Target, a DUF2935 domain-containing protein from Bacillota: MLFVYGDKMPLRILDEADFWKQQEAEHTVVIRQLVHNLEPRFVRALQVWEQMLERTRAAVRRMIELFVWTDPRAAAVFHGELLHLIDHCLRESRAFIHLLDQLGVESPAMYSNPTVMVVLNHIRRESEYFIGVAQAILAGHRRYTVQGAAAG

Starting design, a 67-residue minibinder: MSLSPRVLKKLLKESGAKTPEEFEEAWYRYAREVDPDGLARFRLALYAAGDEEERREFWEAMFELYR

This is the structural model for those sequences.
Amino acid sequence: MLFVYGDKMPLRILDEADFWKQQEAEHTVVIRQLVHNLEPRFVRALQVWEQMLERTRAAVRRMIELFVWTDPRAAAVFHGELLHLIDHCLRESRAFIHLLDQLGVESPAMYSNPTVMVVLNHIRRESEYFIGVAQAILAGHRRYTVQGAAAG
Amino acid sequence: MSLSPRVLKKLLKESGAKTPEEFEEAWYRYAREVDPDGLARFRLALYAAGDEEERREFWEAMFELYR
Repeated sequence: MLFVYGDKMPLRILDEADFWKQQEAEHTVVIRQLVHNLEPRFVRALQVWEQMLERTRAAVRRMIELFVWTDPRAAAVFHGELLHLIDHCLRESRAFIHLLDQLGVESPAMYSNPTVMVVLNHIRRESEYFIGVAQAILAGHRRYTVQGAAAG
Repeated sequence: MSLSPRVLKKLLKESGAKTPEEFEEAWYRYAREVDPDGLARFRLALYAAGDEEERREFWEAMFELYR
């Protein structure tokens, strides 16, 4: 399936980022709503993270708009911005996973509740899945481009 | 679409789900209709993340926490 996108990698990876950034932002709300007596410092951290993730998603959606409305030749000028944005998305997801790990270790409201921990572990795996898929798309595109160039 | 608290609370009430399995089925039915591409991504993430037992535990936890 990766090669179905071929030279349309920008839209493929942006579609993934759009979906998963929305999911990560929703996960901050899920945790705050489901964890009874969550410590105020973690409530505030999750609120800040919700805003950050929503802003990242908005940037992703703006980039999708640029690639949809711009002819392919002109769109090439945005390739550097695309790669920078995707790199930001991945670093942000890794930092979000770190926050989730901190919750599981440092929040008594979290670690004293096995039911909540099941949800936390699932949420963590979803962010890991996004990172893996995005990296695979980037690696597949690089191989596709290198093979085409080397044919000369 | 996947774990939205607004959607899940509404689905639980409107479906009348009495078990985690009924809740999961209601969610899949909703997701298939409104966002089949998102459902496909969620299913790949869920299956890559764990086995059938972990999936069952997840929906048991969601049902307990949202009811």

The site lies on the target's helices. Binder helix 3 meets target E16, F19, W20, H122, R125, E126 and Y129, helix 4 lies against L34, T115, V116, V118, V119, H122 and R125, and the N-terminal end reaches F19, V30 and Q33. All structures and outcomes here are computed, and none comes from an assay. Each variant is compared with the template, the best design up to that point.

When A to T at position 49 is applied, predicted binding strengthens greatly. This helix 3 residue keeps its backbone hydrogen bond and packing with target R125, and the branched threonine also reaches target Y129, which plausibly fills out the interface. Elsewhere, binder E64 gains a hydrogen bond to target T115, while binder E54 loses its salt bridge to R125. The variant becomes the template.

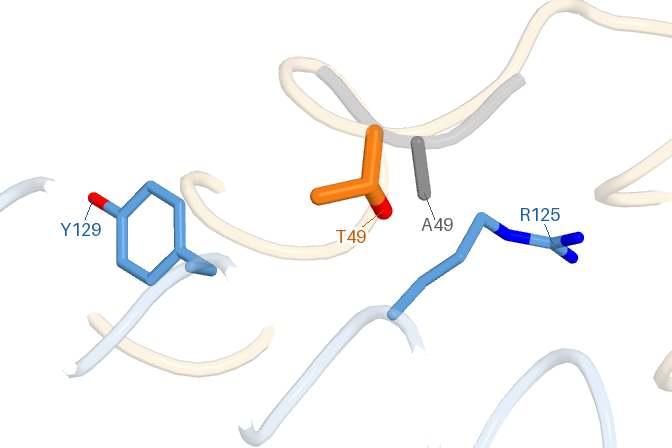
A to T at position 49 beside target R125 and Y129, with the old side chain gray, the new one orange and target residues blue. These views use one predicted model apiece and draw its polar contacts as dashes; only those that persist from model to model count as bonds in the text.

Predicted binding for the variant with M to N at position 1 is far weaker than for the template. The terminal methionine packs against target F19, and its backbone hydrogen-bonds to target Q23. With asparagine, no reliable placement emerges, perhaps because a short polar side chain cannot cover the aromatic ring. M1 stays.

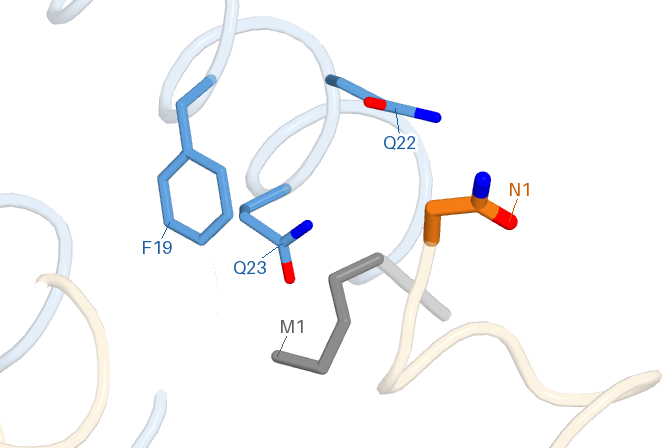
M to N at position 1, with target F19, Q22 and Q23.

Here E to R at position 57 is examined. Computed binding is essentially unaffected. Both side chains only graze target V118 from helix 4, so the reversed charge seems to have no partner to act on. The template is unchanged.

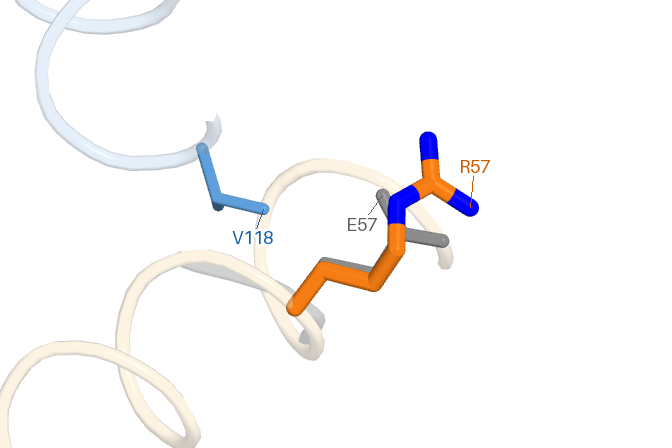
E to R at position 57, with target V118.

From what the model says, F to L at position 58 likely enhances binding. Both residues pack on target H122 from helix 4, so an aromatic ring appears unnecessary. Binder S2 and the backbone of S4 also gain hydrogen bonds to target E26, suggesting that the smaller leucine lets the binder settle differently. L58 is carried forward.

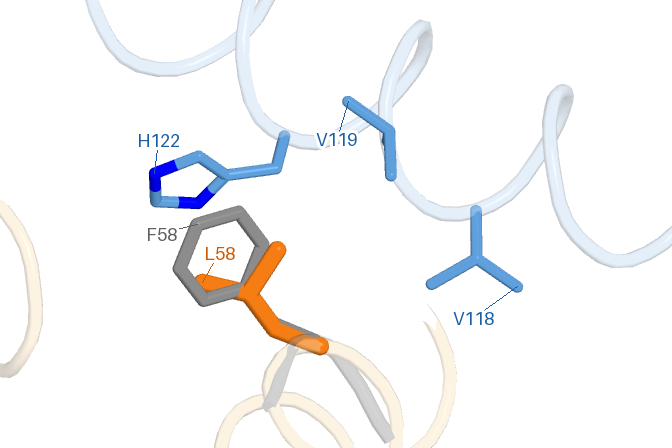
F to L at position 58, with target V118, V119 and H122.

With S to R at position 4, the modelled interaction should weaken. The backbone of this loop serine hydrogen-bonds to target E26. Arginine merely packs against E26, forming no salt bridge despite the opposite charge, and the lost hydrogen bond may be the cost. S4 stays.

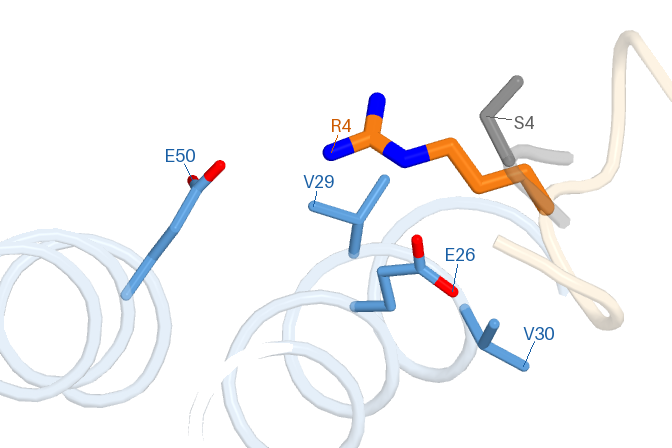
S to R at position 4, with target E26, V29, V30 and E50.

For L to M at position 46, computed binding seems level with the template. Leucine on helix 3 only brushes target H122, whereas the longer, flexible methionine packs against it. An added contact need not bring a gain, and L46 is retained.

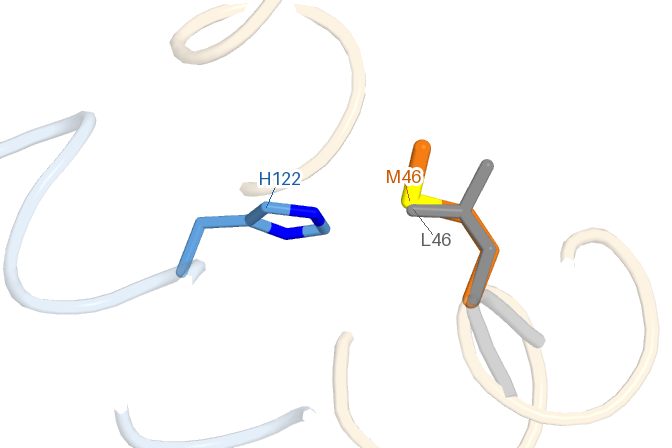
L to M at position 46, with target H122.

Consider E to V at position 54. Predicted binding is greatly diminished. The helix 4 glutamate sits at the edge of target R125, while valine packs on target F78 with the binder in a different pose. Swapping a negative charge near an arginine for a hydrophobic group may disfavor the original arrangement, even without a steady salt bridge. E54 stays.

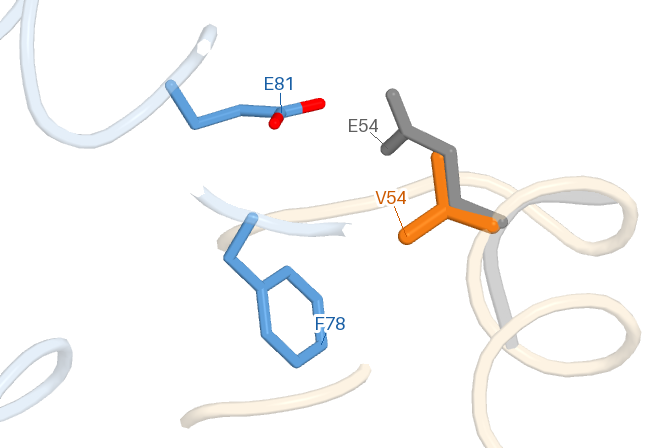
E to V at position 54, with target F78 and E81 and the old binder laid onto the new pose.

The model suggests that P to G at position 5 has little effect on binding. Proline in helix 1 packs on target V30 and Q33, while glycine instead makes a backbone hydrogen bond to target E26. Binder R6 gains packing on target V29 and a salt bridge to target E50, but binder S2 and L3 lose their hydrogen bonds to E26. Gains and losses appear to cancel, and the template stands.

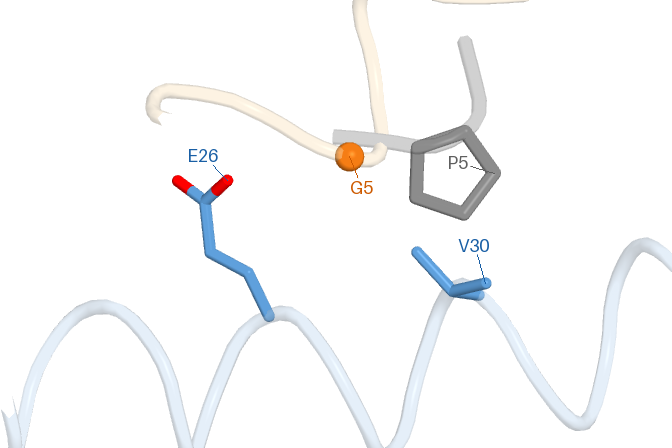
P to G at position 5, with target E26 and V30 and the old binder laid onto the new pose.

When E to S at position 64 is applied, predicted binding persists about unchanged. The helix 4 glutamate packs on target T115 and hydrogen-bonds to it, whereas the short serine hardly reaches it. The backbone bonds from binder L3 and S4 to target E26 also disappear, so these polar contacts seem dispensable in this variant. E64 is retained.

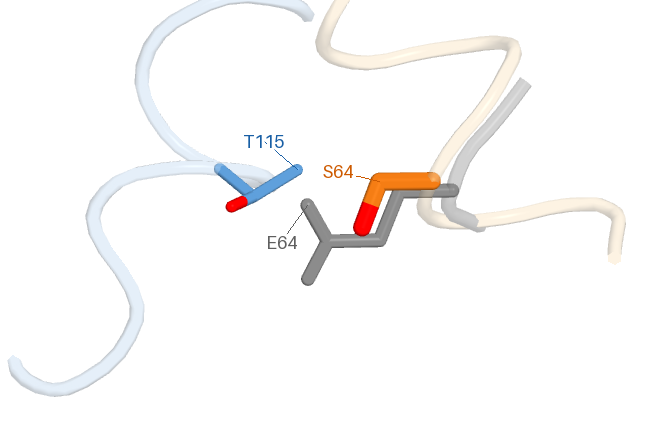
E to S at position 64, with target T115.

Modelled binding with Y to W at position 30 is weaker than for the template. Neither ring makes lasting contact with the target from helix 2, so contacts do not explain the result. The larger indole might disturb the binder's own packing. Y30 stays.

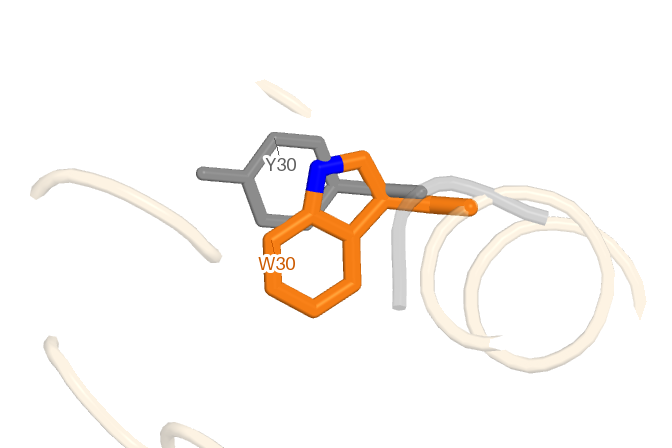
Y to W at position 30, with no target residue close enough to be drawn.

Now S to E at position 4 is examined. Computed binding is diminished. Glutamate puts a negative charge beside target E26, and the backbone bonds from binder positions 3 and 4 to E26 are lost. Repulsion may contribute, but since arginine also loses ground, the shared explanation is probably that long charged side chains unsettle this loop. Serine is kept.

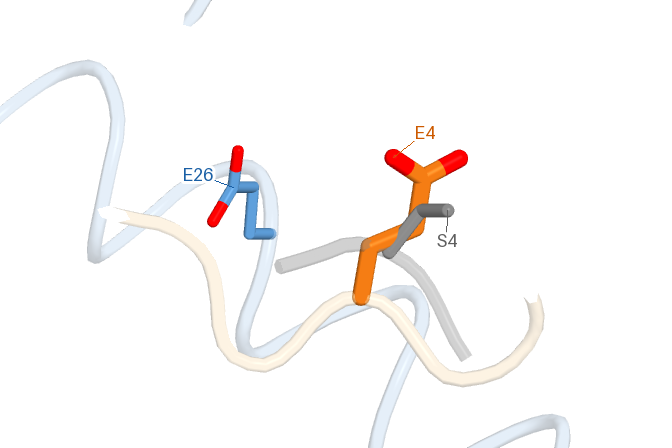
S to E at position 4, with target E26.

According to the model, K to Y at position 9 likely diminishes binding sharply. The helix 1 lysine has no persistent target contact, and tyrosine only skims target Q33 and L34. Binder S4 and E64 lose their hydrogen bonds to target E26 and T115. The serine variant at position 64 tolerates those losses, so they hardly explain the drop, though the bulky ring may disturb the fit. K9 stays.

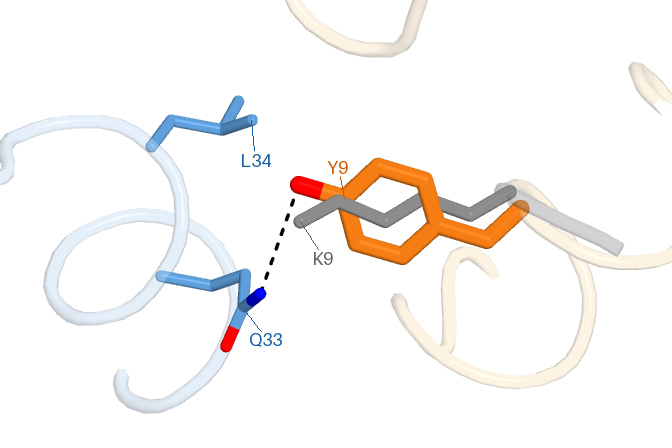
K to Y at position 9, with target Q33 and L34.

With L to A at position 44, the predicted interaction should strengthen. Both residues make only glancing contact with target Y129, so no new interaction accounts for the gain. Less bulk may let helix 3 sit more comfortably, and alanine favors helices. This variant becomes the template.

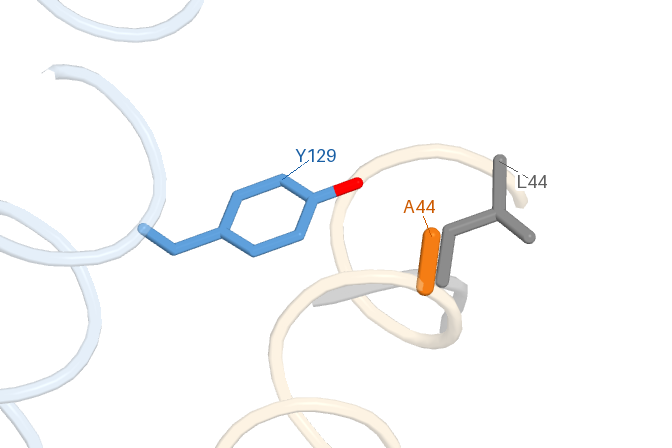
L to A at position 44, with target Y129.

For L to S at position 65, computed binding falls far below that of the template. The helix 4 leucine packs among target L34, T115 and V116, a largely hydrophobic patch that a small polar serine is ill suited to cover. The binder adopts another pose, with serine just brushing target D71 and R73, which suggests that L65 is an anchor. It stays.

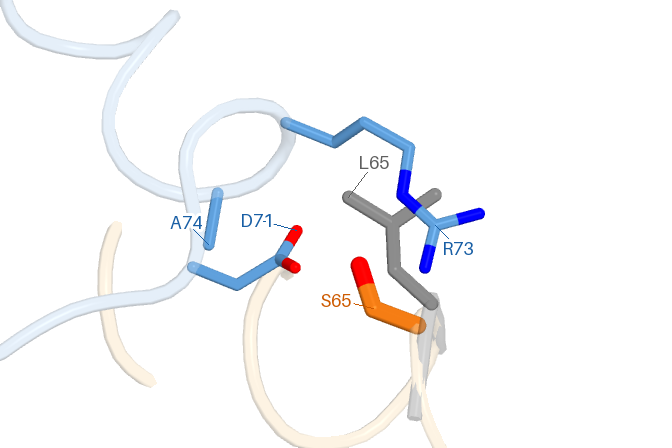
L to S at position 65, with target D71, R73 and A74 and the old binder laid onto the new pose.

Take P to V at position 5. Predicted binding is largely unaffected. Packing shifts from target V30 and Q33 to Q33 and L34, and binder L58 gains contact with target V119. As with glycine, one set of contacts seems able to replace another. P5 is retained.

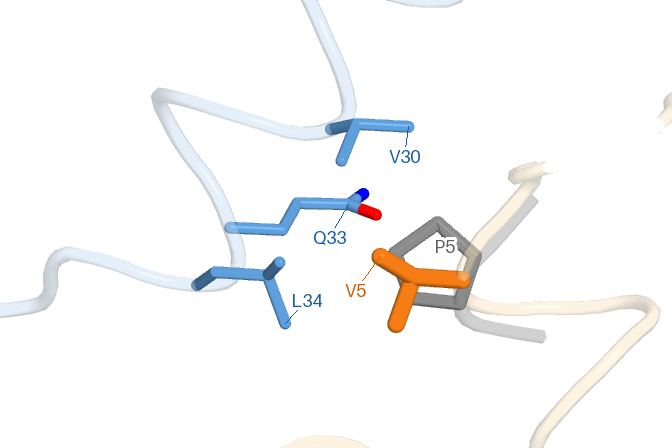
P to V at position 5, with target V30, Q33 and L34.

From what the model says, A to F at position 44 likely reduces binding greatly. The ring, like alanine, scarcely contacts target Y129. Binder E54 regains its salt bridge to target R125 and binder L58 packs on target V119, but binder S2 and L3 lose their bonds to target E26. Together with the leucine result, this suggests that bulk here shifts the binder unfavorably. A44 stays.

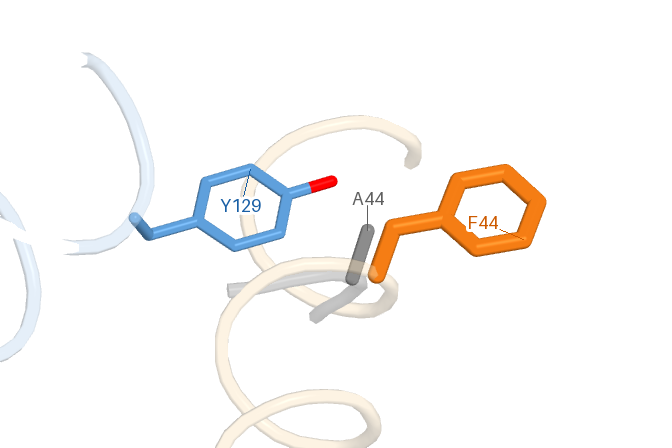
A to F at position 44, with target Y129.

When R to F at position 41 is applied, modelled binding should weaken. The helix 3 arginine packs on target D15 and F19 and forms a salt bridge with target E16. Phenylalanine packs on all of them but offers no charge, which probably suits this acidic patch less well. R41 stays.

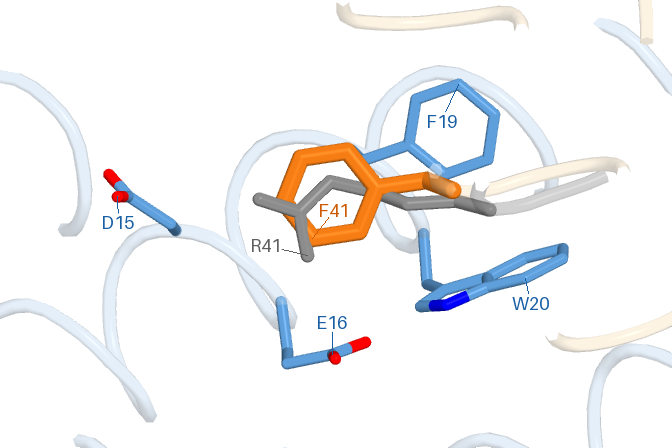
R to F at position 41, with target D15, E16, F19 and W20.

Predicted binding with D to E at position 35 is lower than for the template. The loop aspartate lightly touches target F19, and glutamate makes no lasting contact. So marginal a loss explains little, though the longer side chain might alter the loop's shape. D35 stays.

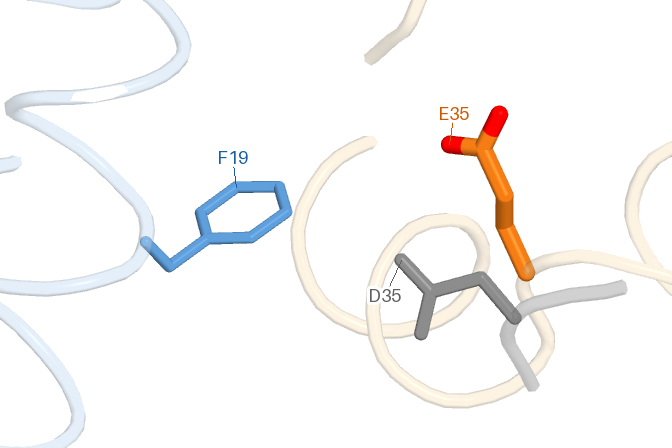
D to E at position 35, with target F19.

The best design overall carries A to T at position 49, F to L at position 58 and L to A at position 44. It is predicted to bind far better than the start, with a confidently modelled interface.

Final design: MSLSPRVLKKLLKESGAKTPEEFEEAWYRYAREVDPDGLARFRAALYATGDEEERRELWEAMFELYR

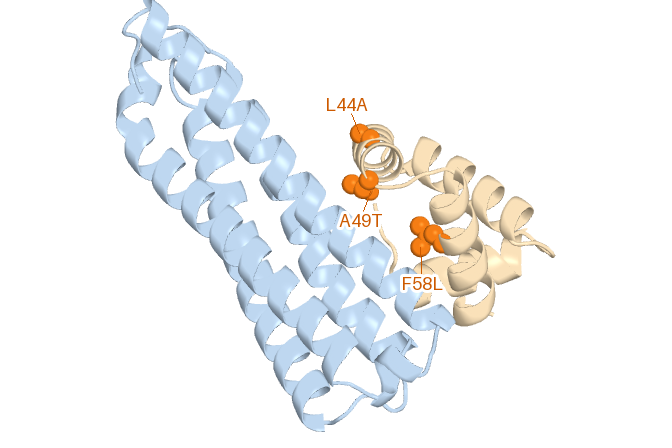
The final complex, with the target pale blue, the binder pale orange and the side chains that differ from the start as orange spheres.

Against this target, the predictions favor nonpolar packing supported by a well-placed charge. On the binder, they favor leucine at position 65 against target L34, T115 and V116, methionine at position 1 against target F19, and arginine at position 41 beside target E16. Threonine suits position 49, against target R125 and Y129, and leucine suits position 58, against target H122. Binder A45, A48, A61 and Y66 add further packing, though no variant tests them.

The predictions also favor small residues at position 44 and at position 4, in the loop beside target E26, along with keeping E54 near target R125. Positions 5, 46, 57 and 64 tolerate the substitutions tried. They disfavor small polar replacements for M1 and L65, aromatic rings at positions 9, 41 and 44, and long charged side chains at position 4. Even the conservative substitutions at positions 30 and 35 lower predicted binding, so a residue with little target contact is not necessarily free to change.